# Side-chain swaps in a minibinder for a plant Dilute domain protein

The target was a Dilute domain-containing protein from Mesangiospermae.

Target sequence: MRANHVPPFLVCKLFAQIFSFINAQLFNSLLLRRECCSFSNGEYLKAGLAELEQWCHDATEEFVGLAWDEMKHIRQAVGFLVIHQKPKKTLKEITNDLCPVLSIQQLYRISTMYWDNKYGNCCLDMVPCYFKYENYDDLGLKQCYQQFFLIG

Starting minibinder: MREELRRYLIEFLSFFADLLGFDIDAEKMADAILDQLEKFSPEEQEEVLEALIKAFERARRSQ

Folding the sequences together gives this model.
Amino acid sequence: MRANHVPPFLVCKLFAQIFSFINAQLFNSLLLRRECCSFSNGEYLKAGLAELEQWCHDATEEFVGLAWDEMKHIRQAVGFLVIHQKPKKTLKEITNDLCPVLSIQQLYRISTMYWDNKYGNCCLDMVPCYFKYENYDDLGLKQCYQQFFLIG
Amino acid sequence: MREELRRYLIEFLSFFADLLGFDIDAEKMADAILDQLEKFSPEEQEEVLEALIKAFERARRSQ
Repeated sequence: MRANHVPPFLVCKLFAQIFSFINAQLFNSLLLRRECCSFSNGEYLKAGLAELEQWCHDATEEFVGLAWDEMKHIRQAVGFLVIHQKPKKTLKEITNDLCPVLSIQQLYRISTMYWDNKYGNCCLDMVPCYFKYENYDDLGLKQCYQQFFLIG
Repeated sequence: MREELRRYLIEFLSFFADLLGFDIDAEKMADAILDQLEKFSPEEQEEVLEALIKAFERARRSQ
């Protein structure tokens, strides 16, 4: 009971900063490096994130669970990468349901970077799948510099 | 205390980098964190050390 205190502000801040750093590094690499933006890397990251989530759960400390919330960008981006092989969703469903923390500019950048290194014979491009009939001016896609899609 | 904190920070950061397959300069990041921690009391720094030890031991068991 004496050790039962709200985690010191410093400990909470440390873990949140570490996870926020990891989130930014992984997410930005998807937007900058084409070799990272693939179905196979999405599956690899999904498995690693699931293991990290289990570690956060097993730690039982509240501050670790709160720090896990900092991983939101990479978690949603990986979800987008791995569903492309089953393109049953609209862009609106992706922005509202699957990837609510990602901007349209970020989703468009991922879509332009994406290549299917495991199912490349299928030639299923993400841009035509989700953006073919959209008004690019209304979505803000005509000038997309790194400062508009990178985080951190 | 600083050297002990540094070792655990480096191992902790390296564990996450290996788990998720990304590359970081764990020593540089650990030193930056230690520079911020120096501003706090020895008691607060000891609490951080205890938290890192628990997390590191749990990470070793997961592997």

All structures and binding outcomes here were computed predictions, not measurements.

## Design 1: L20M + I33L

Swapping L20→M + I33→L in the binder was predicted to weaken binding relative to the start, the first running best. On helix 1, methionine kept the leucine's contacts with target L26, G48 and L49 and added L45. On helix 2, position 33 left target L14 for Q17 and I18, and the binder shifted. Both swaps preserved hydrophobicity, so shape may have mattered, though neither was isolated.

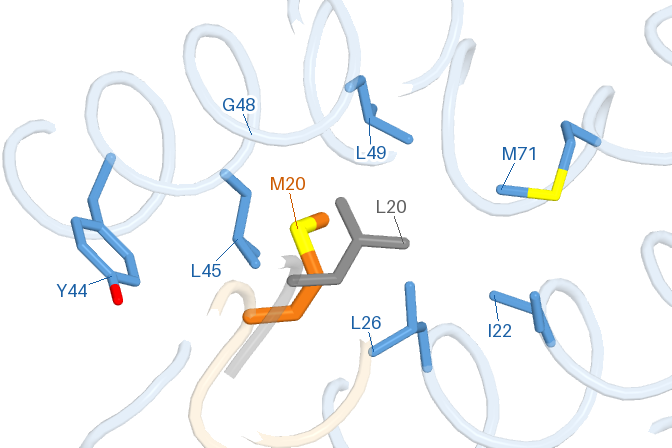
L20→M near target L26, L45, G48 and L49, with the old side chain gray, the new one orange and target residues blue. Dashes in these pictures mark polar contacts in a single prediction; the discussion ignores those that don't recur across predictions.

## Design 2: F40L

With F40→L, the binder was predicted to bind worse. This loop position touched target L10 with either side chain. Elsewhere, binder I33 moved from target L14 to F21, and binder R58 lost its hydrogen bond to the backbone of target A59. The broad aromatic ring may have seated the binder better than the smaller leucine.

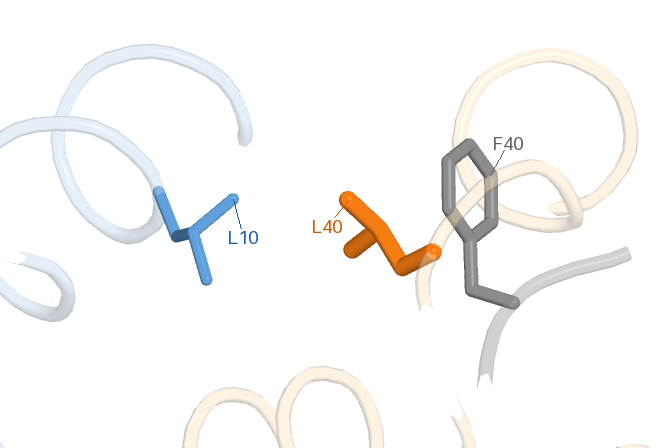
F40→L beside target L10.

## Design 3: F22Y + S62N

F22→Y + S62→N scored below the running best. In the loop after helix 1, phenylalanine had lain against target I22, Q25 and L26, whereas tyrosine retained only L26. On helix 3, asparagine gained a hydrogen bond to the backbone of target D58. Tyrosine's hydroxyl may have suited the largely nonpolar patch poorly, outweighing that new bond.

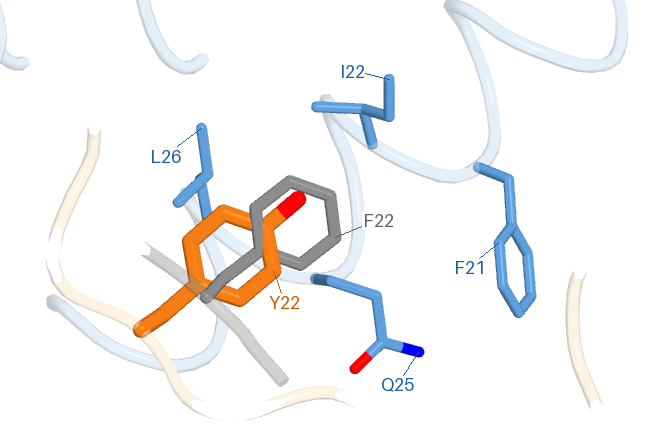
F22→Y among target F21, I22, Q25 and L26.

## Design 4: I33H

I33→H was predicted to leave binding about the same, and it was not kept. Histidine preserved the isoleucine's contact with target L14 and also reached I18. The site evidently accepted a polar ring, with no clear benefit from the added contact.

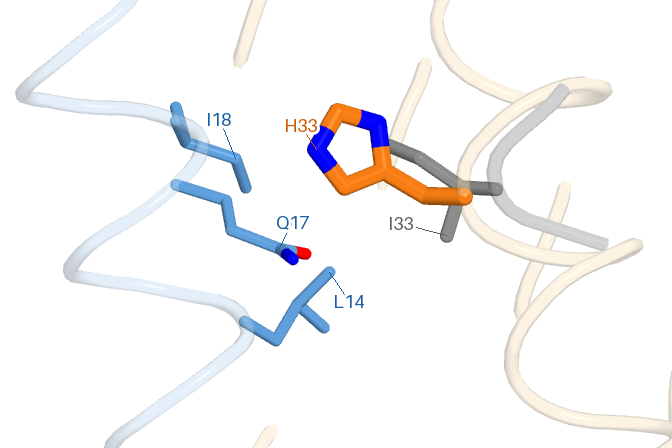
I33→H near target L14, Q17 and I18.

## Design 5: L20D + M29A + L37I + R58M

The combination L20→D + M29→A + L37→I + R58→M was expected to reduce affinity. The binder shifted, and aspartate left the target's L26, G48 and L49 patch, only grazing C36, N41 and Y44. Binder A29 still met target F21, position 37 moved from target L10 to L14, and M58 lacked the arginine's hydrogen bond. Burying a carboxylate is costly, making D20 a plausible but unproven cause.

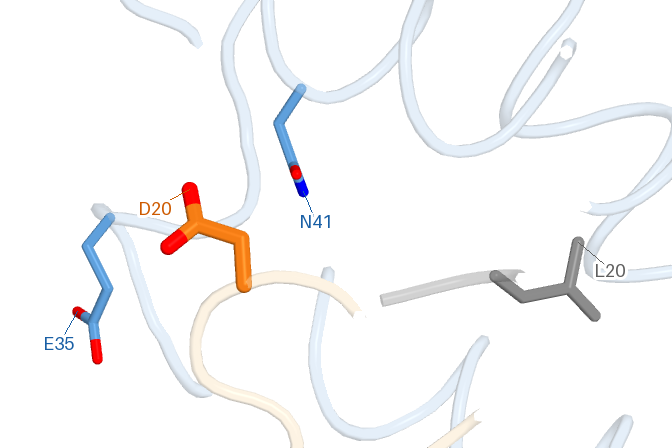
L20→D near target E35 and N41, with the old binder laid onto the new pose.

## Design 6: L19E + F22I

L19→E + F22→I was predicted to bind far worse, and the binder could not be placed reliably. On helix 1, L19 had rested against target E51 and L52, so glutamate there may have been repelled by E51. Isoleucine may also have been too short to cover target I22, Q25 and L26 as phenylalanine had. Neither idea could be checked against new contacts.

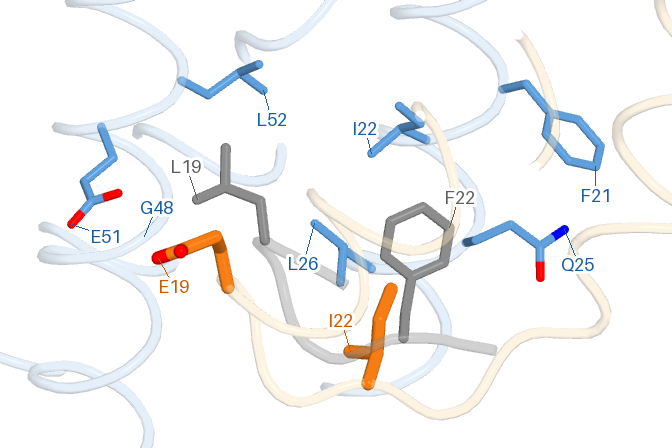
L19→E + F22→I with target F21, I22, Q25, L26, G48, E51 and L52.

## Design 7: G21W + E47Y

G21→W + E47→Y was predicted to weaken binding. Tryptophan in the loop leaned on target Y44, which glycine had only brushed, and position 47 on helix 3 moved from target P8 to V11. Meanwhile, binder I24, I33 and A55 lost their respective contacts with target F21, L14 and F15. The added bulk perhaps gained peripheral packing at the expense of the center.

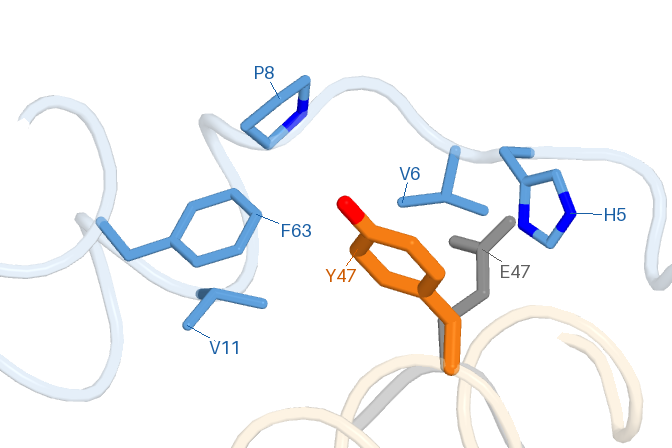
E47→Y near target V6, P8 and V11.

## Design 8: L19H + L20K + E47P + R58F

L19→H + L20→K + E47→P + R58→F scored far below the running best, with no dependable binding arrangement. Lysine brought charge to the position that had faced target L26 and L49, proline could have disturbed helix 3, and phenylalanine could not reproduce the arginine's hydrogen bond. Histidine also replaced a leucine that had touched target E51 and L52. Any of these might have contributed.

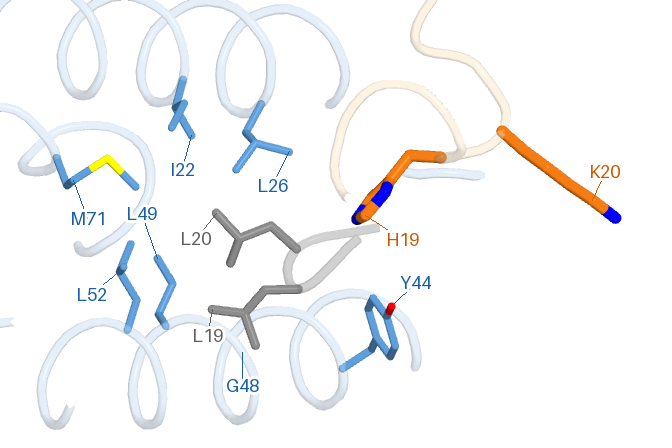
L20→K and L19→H near target L26, G48, L49 and L52, with the variant laid onto the earlier pose.

## Design 9: V48F

V48→F was expected to lower affinity. On helix 3, valine had touched target L10, while the ring instead reached V11, L14 and F15. Binder I33 lost target L14, and binder I24 lost target F21. Although the chemistry matched this nonpolar surface, the larger side chain may have crowded out existing packing.

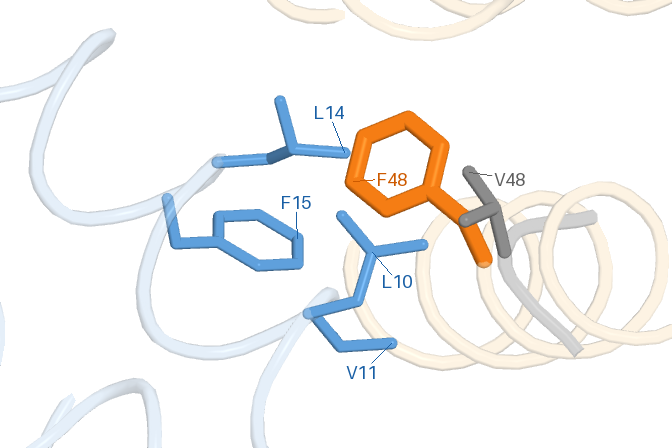
V48→F among target L10, V11, L14 and F15.

## Design 10: L20M + E47Q

The pair L20→M + E47→Q was predicted to weaken binding greatly, leaving the binder's position uncertain. The original residues had touched the target's L26 patch and P8, respectively. Methionine at 20 had still packed in design 1, so it was not incompatible with docking in itself. The contacts did not explain so large a drop.

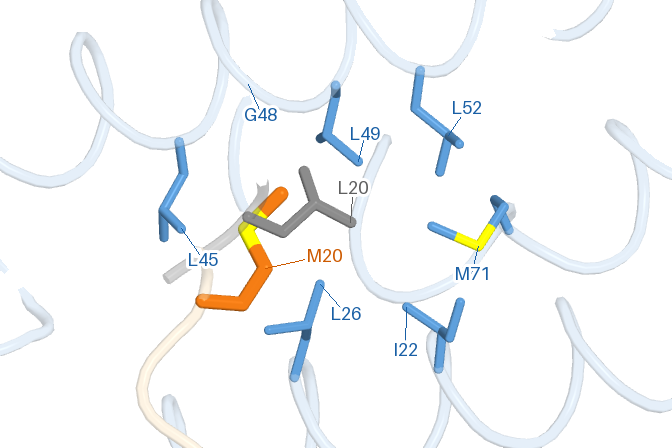
L20→M near target I22, L26, L45, G48 and L49.

## Design 11: L20E + S62W

L20→E + S62→W was predicted to bind worse. Like aspartate before it, glutamate abandoned target L26, G48 and L49, making only glancing contact with C36 and N41 as the binder shifted. Tryptophan, like the serine it replaced, found no stable partner. This again suggested that the patch facing position 20 disfavored charge.

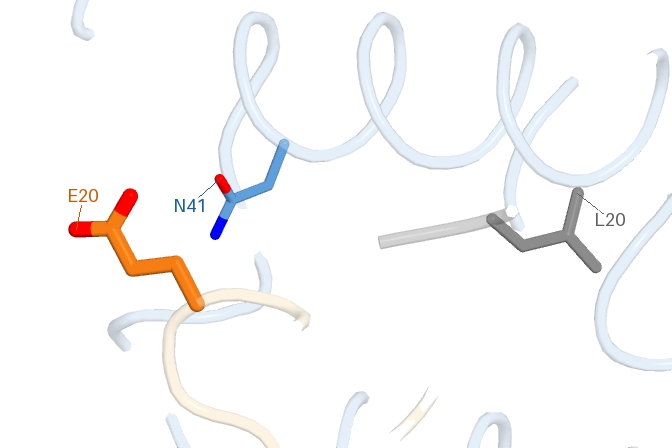
L20→E near target N41, with the old binder laid onto the new pose.

## Design 12: A51G + S62M

A51→G + S62→M was predicted to strengthen binding and became the running best. Both swaps lay on helix 3. Glycine gave up the alanine's contact with target V11, while methionine reached target Q54 and W55 from a previously idle position. Binder L52 gained target F15, although binder R58 lost its hydrogen bond to target A59.

Flexible methionine may have fitted against the target's tryptophan, or glycine may have let the helix settle closer. Their contributions could not be separated.

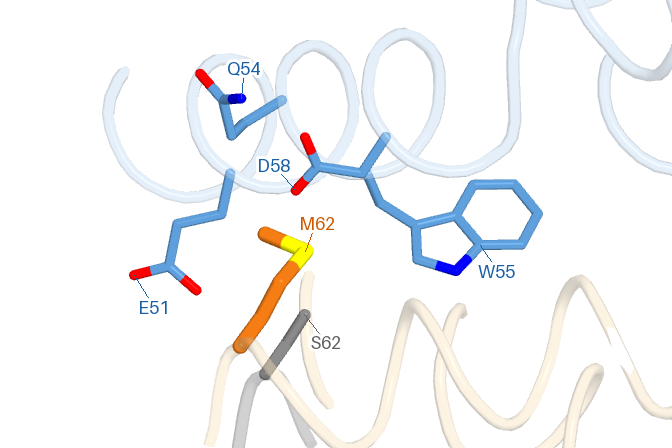
S62→M near target E51, Q54, W55 and D58.

## Design 13: F22M + M29A + I33H + E47I

F22→M + M29→A + I33→H + E47→I scored above design 12 and took over as the running best. Binder M22 held target I22 and L26 and added Q25, while A29 maintained contact with target F21. Position 33 went from target L14 and I18 to Q17 and I18. Binder I47 packed against target P7, whereas glutamate had only skimmed N4 and V6.

Adaptable packing at 22 and a nonpolar side chain at 47 were plausible gains. I33→H alone had been neutral on the starting binder, and no individual swap could be credited.

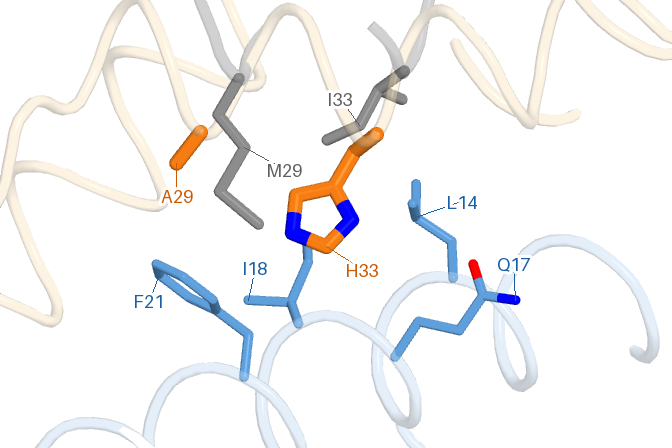
I33→H and M29→A with target L14, Q17, I18 and F21.

## Design 14: L20F + E50H + R58I + M62E

L20→F + E50→H + R58→I + M62→E was expected to reduce affinity. The binder docked differently, with I58 taking over the target's L26, G48 and L49 patch and F20 moving to target F21 and A24. Binder E62 left target W55 and formed hydrogen bonds with target R33 and N41, while H50 scarcely reached target W55. The new nonpolar residue at 58 may have favored a competing, poorer arrangement.

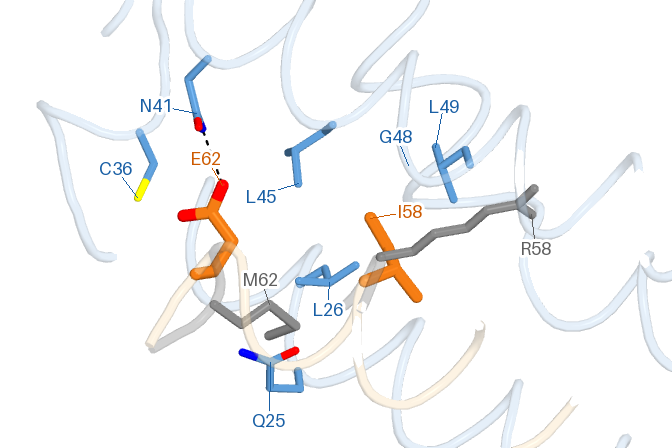
R58→I and M62→E near target L26, N41, L45 and L49, with the old binder laid onto the new pose.

## Design 15: V48I

V48→I scored about level with the running best and was not carried forward. Isoleucine kept target L10 and extended to L14. Together with design 9, this suggested room for one more methylene group, but not comfortably for an aromatic ring.

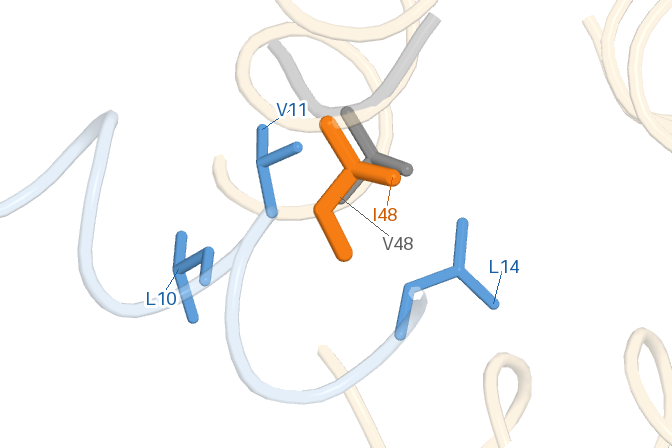
V48→I beside target L10, V11 and L14.

## Design 16: L20A

L20→A was predicted to weaken binding. Leucine had packed against target L26, G48 and L49, but alanine made only faint contact with L26, R33, C36 and L45. Other helix 1 contacts rearranged, and binder F12 lost target F15. This single swap suggested that being nonpolar was insufficient at 20 without enough bulk to fill the site.

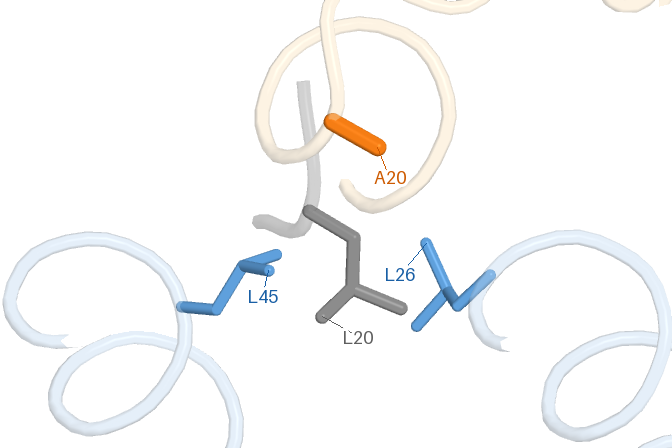
L20→A near target L26 and L45, with the old binder laid onto the new pose.

## Design 17: R58V

With R58→V, the binder was predicted to bind worse. Arginine had touched target A59 and hydrogen-bonded to T60, whereas valine lay against target G48, L49 and L52 in a different docking arrangement. This echoed design 14, now with one swap. Arginine may have helped set the orientation, both by forming polar bonds and by being unsuited to that hydrophobic patch.

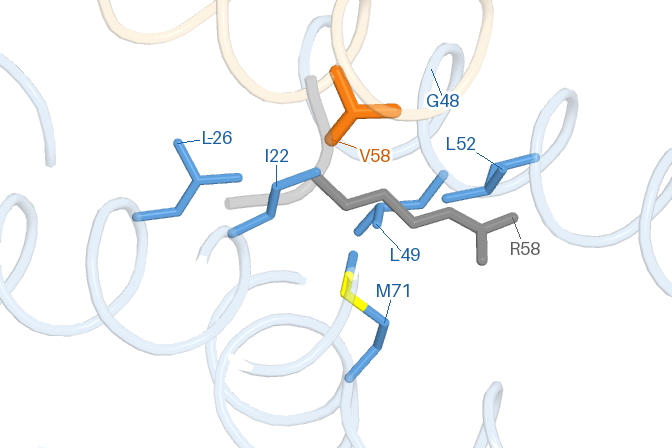
R58→V near target G48, L49 and L52, with the old binder laid onto the new pose.

## Design 18: L19K

L19→K was expected to enhance affinity and became the running best. Leucine had touched target E51 and L52. Lysine kept the E51 contact and added a salt bridge to it, while binder K19 and D18 both made hydrogen bonds involving backbone atoms with target Y44. Binder F12 left target F15 and gained L52. Charge complementarity probably helped, consistent with the poor result of the design carrying glutamate at 19.

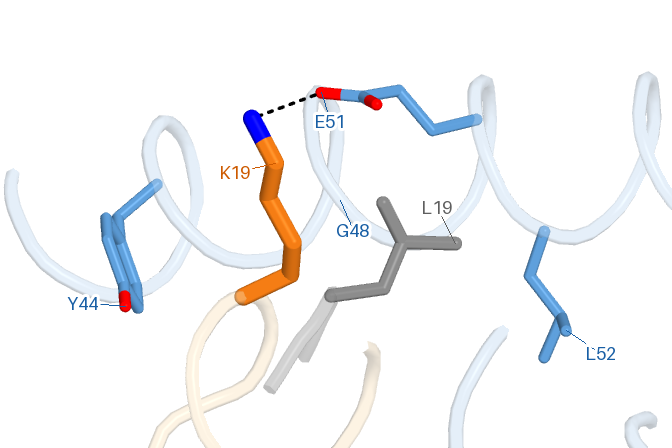
L19→K with target Y44, G48, E51 and L52.

## The resulting binder

Design 18 was the best overall, with a confidently modelled interface, and was predicted to bind far better than the start. It carried L19→K + F22→M + M29→A + I33→H + E47→I + A51→G + S62→M.

Final sequence: MREELRRYLIEFLSFFADKLGMDIDAEKAADAHLDQLEKFSPEEQEIVLEGLIKAFERARRMQ

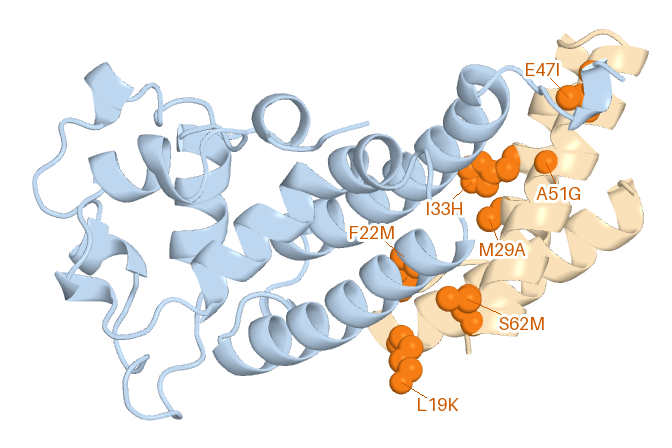
The whole final complex, with the target pale blue, the binder pale orange and side chains that differ from the start as orange spheres.

## What the predictions favored for this target

The predictions favored a hydrophobic center with well-placed polar partners around it. Binder F12 and F16 covered target L52 and W55, and binder L52 met target V11, L14 and F15, though these positions were never swapped. Leucine was preferred at 20, against target L26, L45, G48 and L49, and every design replacing it scored lower. Facing target L10, the preferences were phenylalanine at 40 and valine or isoleucine at 48.

Among the polar positions, lysine at 19 opposite target E51 was the only swap predicted to improve binding by itself. Arginine was favored at 58, where it finally formed a salt bridge with target E61 and hydrogen bonds to the backbone of target H57 and D58. Binder H33 hydrogen-bonded to target Q17, but like M22, A29, I47, G51 and M62, it was supported only as part of a combination.

The predictions argued against charge or too little bulk at 20, a shrunken side chain at 40, an aromatic ring at 48 and nonpolar residues at 58. More tentatively, they disfavored an acid at 19. New contacts were often not enough when they displaced existing packing or changed how the binder docked.